Interviewer: The target is ribosomal protein L7Ae from Lutispora thermophila: MLGMAYKAGQVVTGEDTTRNAIRKNRVKLLIIAEDASDNTKKRFINSSVYYNVPYVICLTKIEMSRSLGQKIRSVAGIIDEGIAKYLMNLVENCV

The starting binder is a nanobody, numbered sequentially along its chain: QVQLVESGGGLVQTGDSLRLSCAASGRTSSRYDMGWFRQAPGKERELVAAILDDNGDPYYADFAKGRFTISRDNAKNMLYLRMSSLKPEDTAVYYCAAWRRGLFSTNEEYINYWGQGTQVTVSS

This is the structural model for those sequences.
Amino acid sequence: MLGMAYKAGQVVTGEDTTRNAIRKNRVKLLIIAEDASDNTKKRFINSSVYYNVPYVICLTKIEMSRSLGQKIRSVAGIIDEGIAKYLMNLVENCV
Amino acid sequence: QVQLVESGGGLVQTGDSLRLSCAASGRTSSRYDMGWFRQAPGKERELVAAILDDNGDPYYADFAKGRFTISRDNAKNMLYLRMSSLKPEDTAVYYCAAWRRGLFSTNEEYINYWGQGTQVTVSS
Repeated sequence: MLGMAYKAGQVVTGEDTTRNAIRKNRVKLLIIAEDASDNTKKRFINSSVYYNVPYVICLTKIEMSRSLGQKIRSVAGIIDEGIAKYLMNLVENCV
Repeated sequence: QVQLVESGGGLVQTGDSLRLSCAASGRTSSRYDMGWFRQAPGKERELVAAILDDNGDPYYADFAKGRFTISRDNAKNMLYLRMSSLKPEDTAVYYCAAWRRGLFSTNEEYINYWGQGTQVTVSS
């Protein structure tokens, strides 16, 4: 799911890119890796709450990189509202 | 299951301080984060403060920064909100809330448990 959404331009990754997208209200769901550093978690949780973006702490950095076909990433921002809702309904697998 | 009961609300004057308490029924699972929301008359319920997942610092809404302090006592299953320098615009029903750790939305979509609310009224 994430890999195809990423190729379709419906997912942003990378801390700076994702932070900017959150500030511009483009992100509909923020995914924060379970093994992200405490500073990364704090920074992105605070941003998501401030900008009213739902977040989920799910997947290791390795699992996220495999899903995206990308470098090791701590965060991913879902741009598409439909994909975000679908993923939120699946969140029980992460908790 | 978790039940949440707020207390400590009341009528106070501008500039006063007040401490709200929230008792969780039985043991609070380590799987839940907690926070405070409020709803003023004619307005939507809004986040006041939260103790989120592995974040070391609590989150505060802009209107609460510097005036309100949230704290959690896991041994007693208590959540607290100390409010100082209260203003008439802080008048609202204050709600304790709990949700599964690692999943949160300010639009309340993923809140699992709500208290009944406690009224805080700040007069001029």

How does it sit?

Designer: The binder's CDR3 runs along a target strand, with backbone hydrogen bonds from Gly102 to the target's Ile57 and from Phe104 to its Tyr55. CDR2 lies against the target helix running through Lys41 and Val49. These structures and all effects on binding are a model's informed guesses, not measurements.

Interviewer: With Phe104→Val in CDR3, is binding tightened or loosened?

Designer: Loosened, the prediction says. Phenylalanine rests against the target's Val49 and Tyr55, and with valine no reliable pose emerges. The smaller side chain probably leaves that surface underfilled.

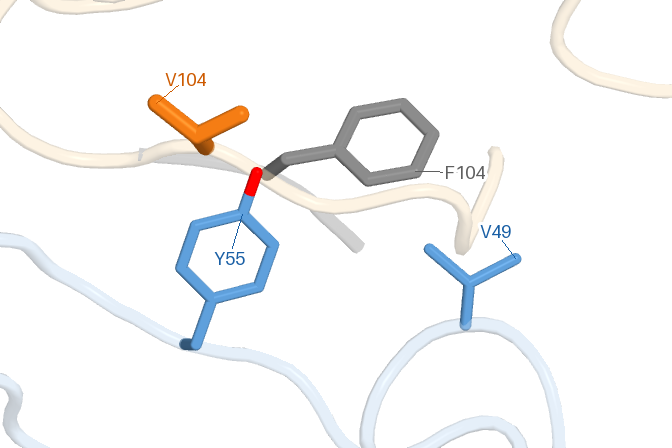
Phe104→Val beside the target's Val49 and Tyr55, with the old side chain gray, the new one orange and target residues blue. Dashes in these pictures mark polar contacts in a single prediction; some don't hold up in repeat predictions, and the text doesn't count them.

Interviewer: True or false: with Asp54→Gly in CDR2, the binder holds less well than the starting design.

Designer: False; it is predicted to bind better. Aspartate forms a salt bridge with the target's Lys41, while glycine makes no lasting contact, so the contacts don't explain the gain. This becomes the best design so far.

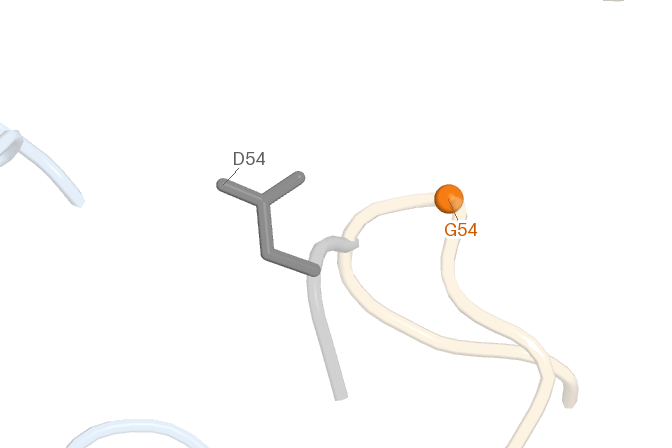
Asp54→Gly, with the old binder laid onto the new pose and no target residue near enough to draw.

Interviewer: Say we add Tyr110→Phe in CDR3. Gain, loss or no real change?

Designer: A predicted loss. Tyrosine now touches the target's Met88 and Glu92, but phenylalanine keeps only Met88. The hydroxyl may suit the acidic neighbour here, and tyrosine stays.

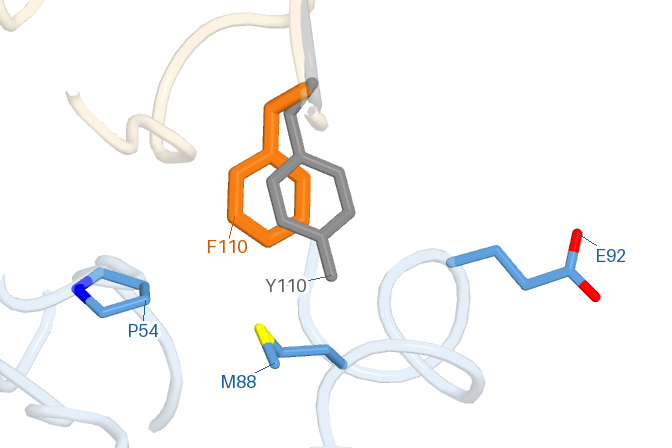
Tyr110→Phe near the target's Pro54, Met88 and Glu92.

Interviewer: Is the binder improved by Leu103→Asn/Phe104→Trp/Tyr110→Arg?

Designer: It appears not; modelled binding is far worse. These CDR3 residues cover the target's Val56, Val49, Tyr55, Met88 and Glu92, and the mutant has no dependable placement. No single mutation can be blamed.

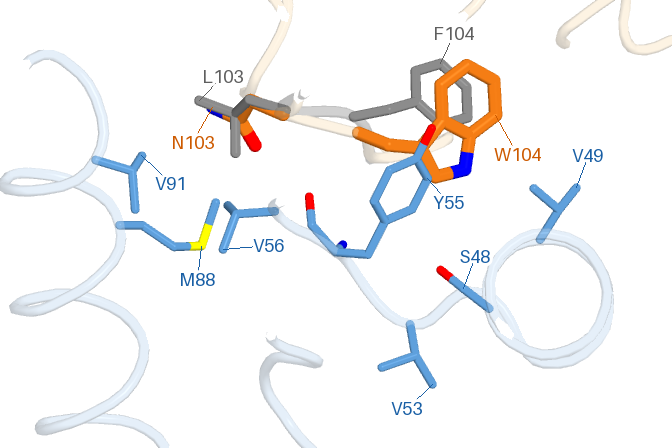
Leu103→Asn and Phe104→Trp near the target's Val49, Tyr55, Val56 and Met88.

Interviewer: Does Phe104→Leu strengthen the hold?

Designer: No, predicted binding gets much weaker. The model cannot settle on a pose. Leucine is hydrophobic too, so the target's Val49 and Tyr55 seem to need the ring's shape as well.

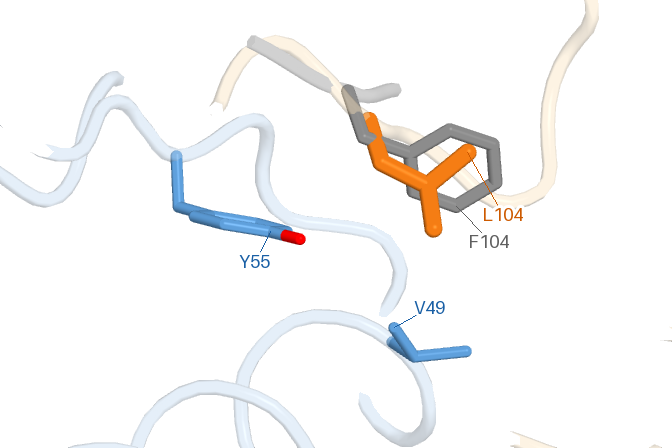
Phe104→Leu beside the target's Val49 and Tyr55.

Interviewer: With Thr106→Tyr in CDR3, tighter or looser?

Designer: Much looser, by the look of the model. Threonine touches the target's Val49 and hydrogen-bonds to its Asn52. Tyrosine leaves the pose uncertain, perhaps because it is too bulky and holds its hydroxyl too far out.

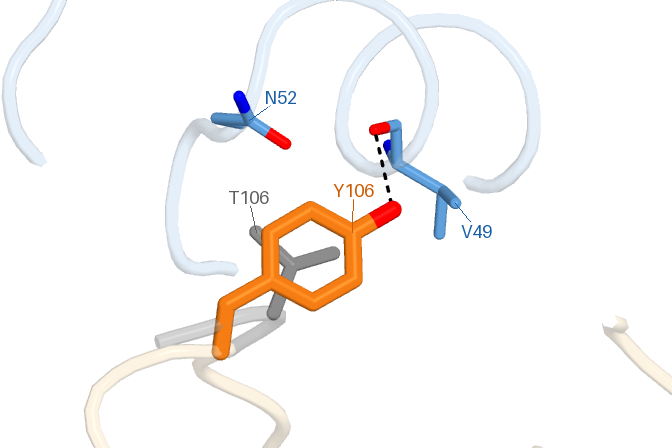
Thr106→Tyr beside the target's Val49 and Asn52.

Interviewer: True or false: Tyr59→Phe/Leu103→Phe/Phe104→Val binds less well than the best design so far.

Designer: True, far less well in the prediction. Tyr59, in CDR2, normally lies on the target's Asn46 and Val49, and the other two on its strand. No convincing pose remains. The valine is suspect, having already hurt alone, but the effects can't be separated.

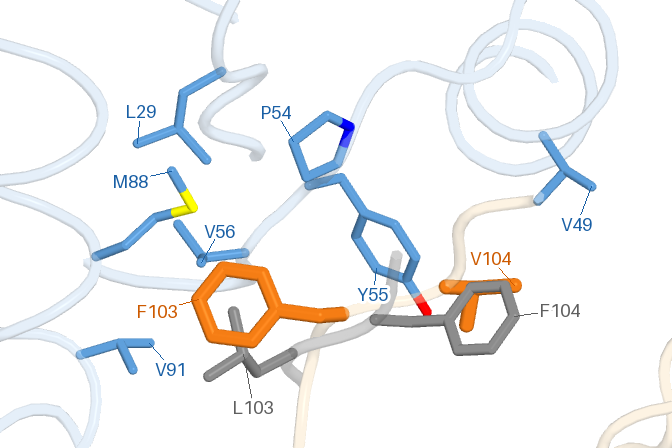
Leu103→Phe and Phe104→Val near the target's Val49, Tyr55, Val56 and Val91.

Interviewer: Say we try Phe104→Asn. Gain, loss or neither?

Designer: A large computed loss, with no trustworthy pose. A small polar amide presumably cannot replace the ring against the target's Val49 and Tyr55.

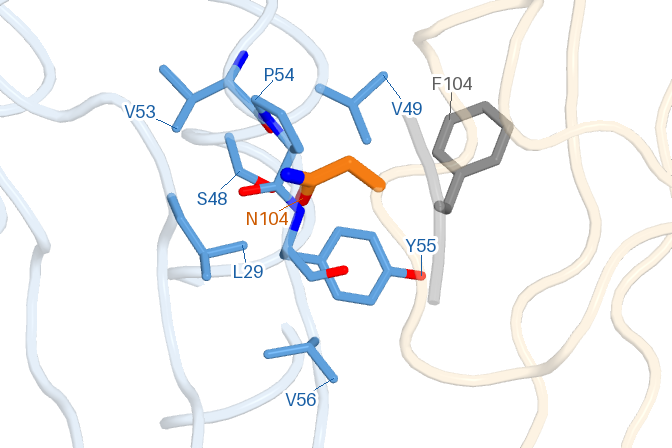
Phe104→Asn laid onto the earlier design's pose, near the target's Val49 and Tyr55.

Interviewer: Is Leu52→Tyr in CDR2 an improvement?

Designer: It appears not; predicted binding worsens sharply. Leucine makes a hydrophobic contact with the target's Ile45, while tyrosine leaves the docking unresolved. The ring may fit poorly against that helix.

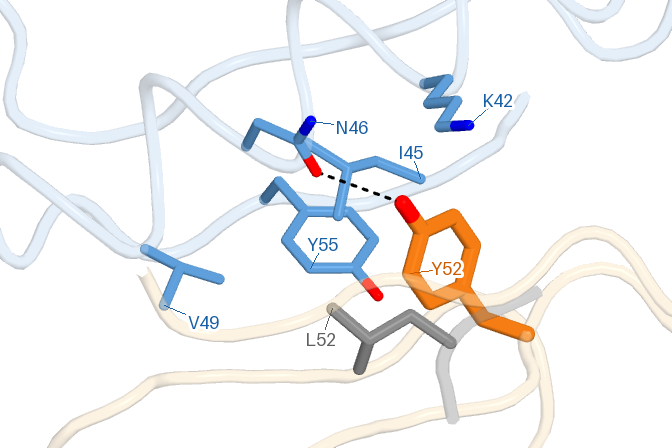
Leu52→Tyr near the target's Lys42, Ile45 and Val49.

Interviewer: Does Phe104→Val strengthen binding now that the binder carries Gly54?

Designer: No, it is predicted to be much weaker. Again there is no reliable pose, so Gly54 apparently cannot make up for the ring lost from the target's Val49 and Tyr55.

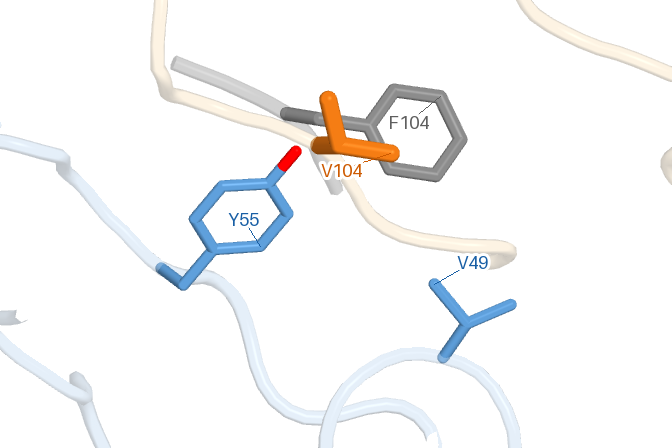
Phe104→Val beside the target's Val49 and Tyr55.

Interviewer: With Tyr59→Gln, is binding tightened or loosened?

Designer: Greatly loosened, going by the model, and the placement becomes doubtful. A flexible amide probably covers the target's Asn46 and Val49 less well than a broad ring.

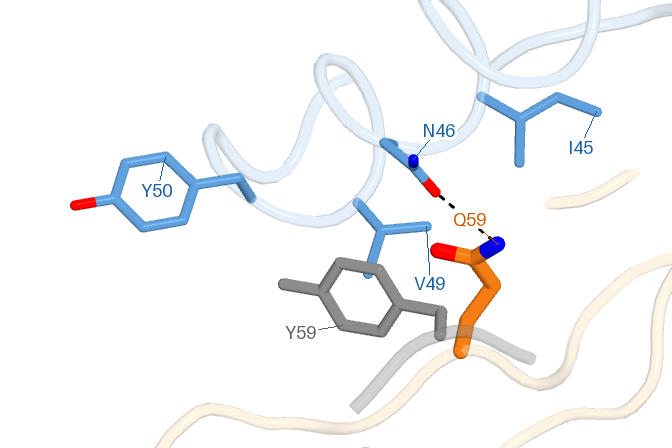
Tyr59→Gln near the target's Ile45, Asn46, Val49 and Tyr50.

Interviewer: True or false: Leu103→Arg binds less well than the best design so far.

Designer: False; predicted binding improves. Leucine touches the target's Val56 and Glu92, and arginine only Val56. Its long stem can preserve hydrophobic packing, and its charge may suit nearby Glu92, although no salt bridge appears. Arg103 joins Gly54 in the best design so far.

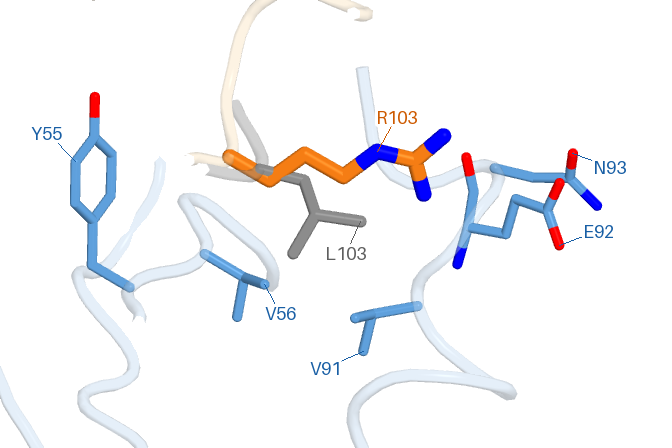
Leu103→Arg near the target's Val56, Val91 and Glu92.

Interviewer: Say we put in Tyr59→Asp. Gain or loss?

Designer: A loss, as modelled. Aspartate still meets the target's Val49 but gives up Asn46. As with glutamine, a smaller polar group seems a poor substitute for the ring.

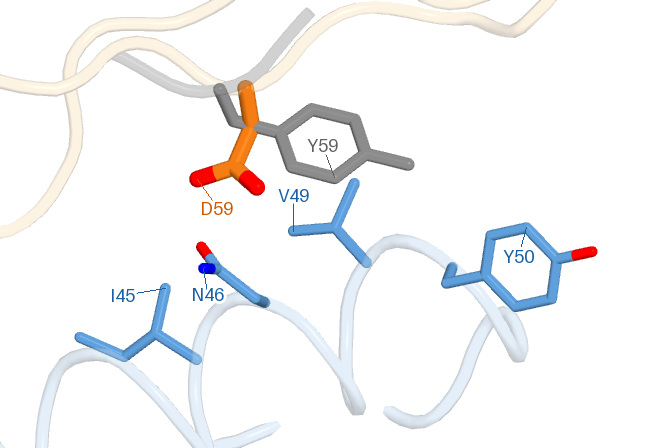
Tyr59→Asp near the target's Ile45, Asn46, Val49 and Tyr50.

Interviewer: Is the binder improved by Arg103→Pro?

Designer: It appears not; computed binding is far worse. Arginine leans on the target's Val56, whereas proline yields no credible pose. It may distort the binder's backbone between Gly102 and Phe104, which both bond to the target strand.

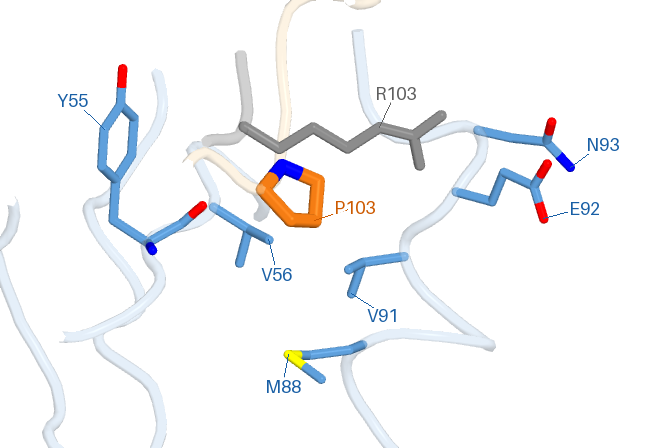
Arg103→Pro laid onto the earlier design's pose, near the target's Tyr55, Val56 and Val91.

Interviewer: Does Ser105→Leu in CDR3 strengthen the hold?

Designer: No, the expected hold is much weaker. Serine sits against the target's Pro54, and with leucine the model finds no clear placement. There may be room for only a small side chain.

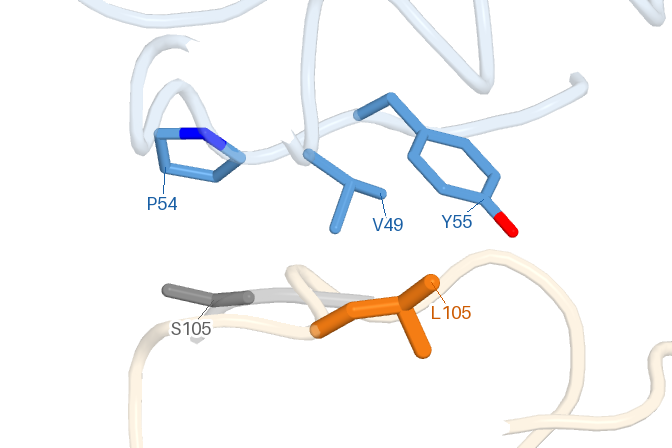
Ser105→Leu laid onto the earlier design's pose, near the target's Val49, Pro54 and Tyr55.

Interviewer: With Phe104→Gly, tighter or looser?

Designer: Far looser, the model suggests, with no settled pose. Glycine could in principle keep the backbone bond to the target's Tyr55, but it offers no side chain to cover that residue or Val49.

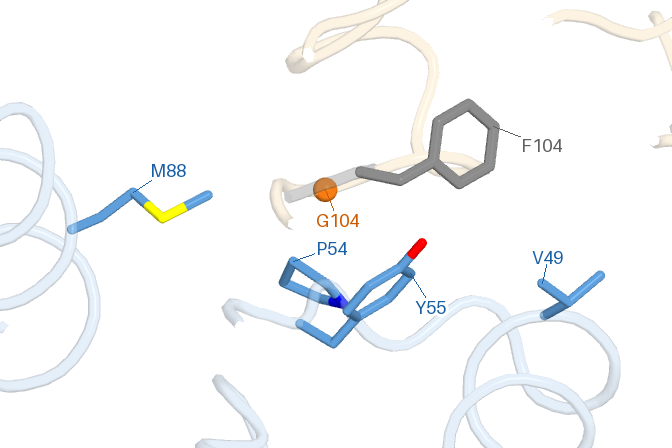
Phe104→Gly near the target's Val49, Pro54 and Tyr55.

Interviewer: True or false: Leu52→Glu binds less well than the best design so far.

Designer: True, and by a wide predicted margin. Leucine's contact with the target's Ile45 gives way to an uncertain pose. With tyrosine also faring badly, this spot seems to prefer a moderately sized, nonpolar side chain.

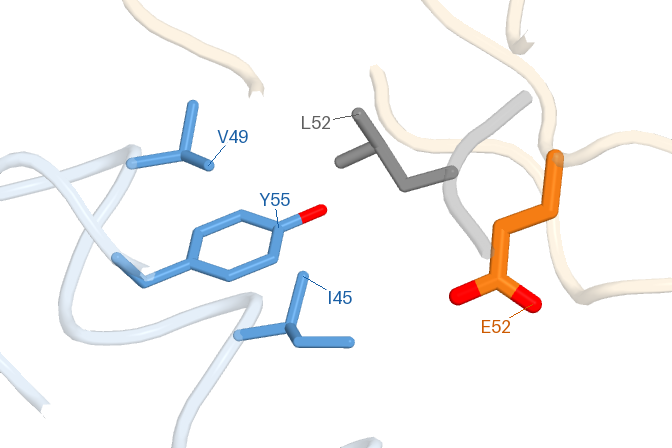
Leu52→Glu laid onto the earlier design's pose, near the target's Ile45, Val49 and Tyr55.

Interviewer: Say we make Arg103→Met. Gain, loss or no change?

Designer: A predicted loss. Methionine keeps the target's Val56 and adds Met88, while the binder's Asp57 stops packing against the target's Lys42. Extra hydrophobic contact isn't enough, which hints that arginine's charged tip matters.

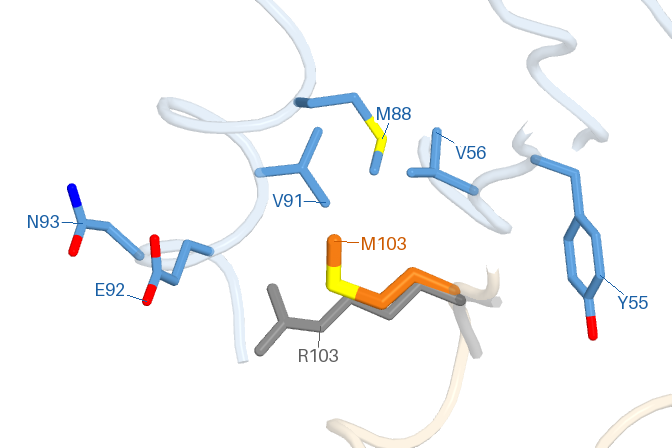
Arg103→Met near the target's Val56, Met88, Val91 and Glu92.

Interviewer: Is the binder improved by Asn55→Leu/Arg101→Lys/Tyr110→Phe?

Designer: It appears so in the prediction, and all three are kept. In CDR2, Asn55 only grazes the target's Lys42, while leucine nestles against Lys42 and Ile45. Position 101 in CDR3 has no persistent contact either way, and position 110 touches the target's Val56 and Met88 with either ring. The binder's Asp57 loses its packing and salt bridge with Lys42, and its Tyr59 loses the target's Asn46. Leucine's new packing is a plausible cause, but it isn't isolated, and Tyr110→Phe alone was unfavorable in an earlier design.

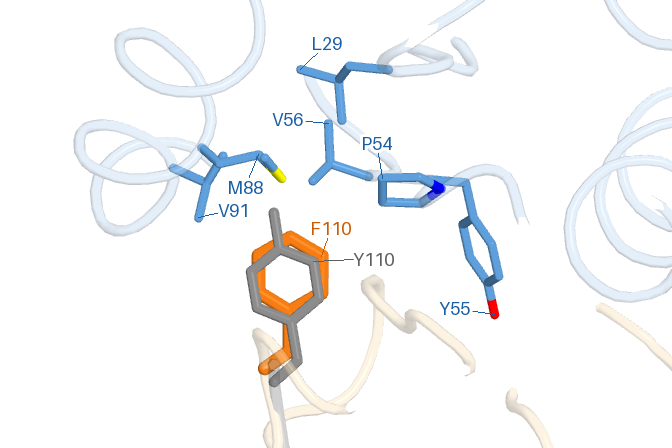
Tyr110→Phe near the target's Val56, Met88 and Val91.

Interviewer: Which design is best overall?

Designer: That last mutant: QVQLVESGGGLVQTGDSLRLSCAASGRTSSRYDMGWFRQAPGKERELVAAILDGLGDPYYADFAKGRFTISRDNAKNMLYLRMSSLKPEDTAVYYCAAWRKGRFSTNEEFINYWGQGTQVTVSS

It carries Asp54→Gly/Asn55→Leu/Arg101→Lys/Leu103→Arg/Tyr110→Phe and is predicted to bind far better than the start, with a confidently modelled interface. Here Arg103 also touches the target's Val91 and hydrogen-bonds to its backbone.

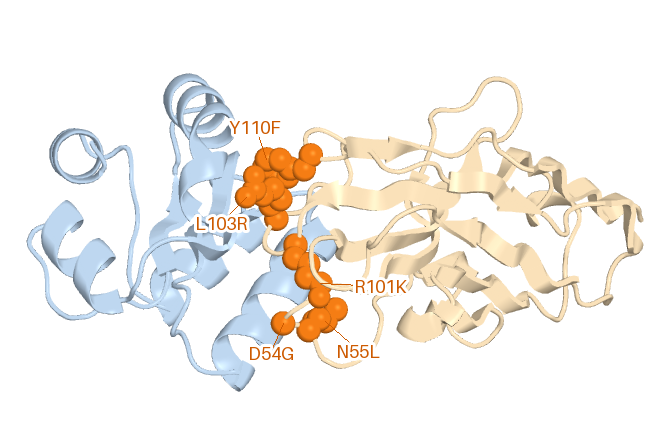
The final complex, with the target pale blue, the binder pale orange and side chains that differ from the start as orange spheres.

Interviewer: So what does this target want from a binder?

Designer: The predictions favor a CDR3 bonded backbone to backbone with the target's Tyr55 and Ile57, with the binder's Phe104 covering Tyr55 and Val49. Around that ring, they favor arginine at 103, small serine at 105 and hydrogen-bonding threonine at 106, with an aromatic residue at 110 on the target's Met88. In CDR2, they favor Leu52, Gly54 and Tyr59, and possibly Leu55 against the target's Lys42 and Ile45; the starting salt bridges appear dispensable. They argue against replacing the binder's Phe104, putting proline at 103, adding bulk at 105 or 106, placing tyrosine or glutamate at 52, or trading the ring at 59 for a smaller polar group.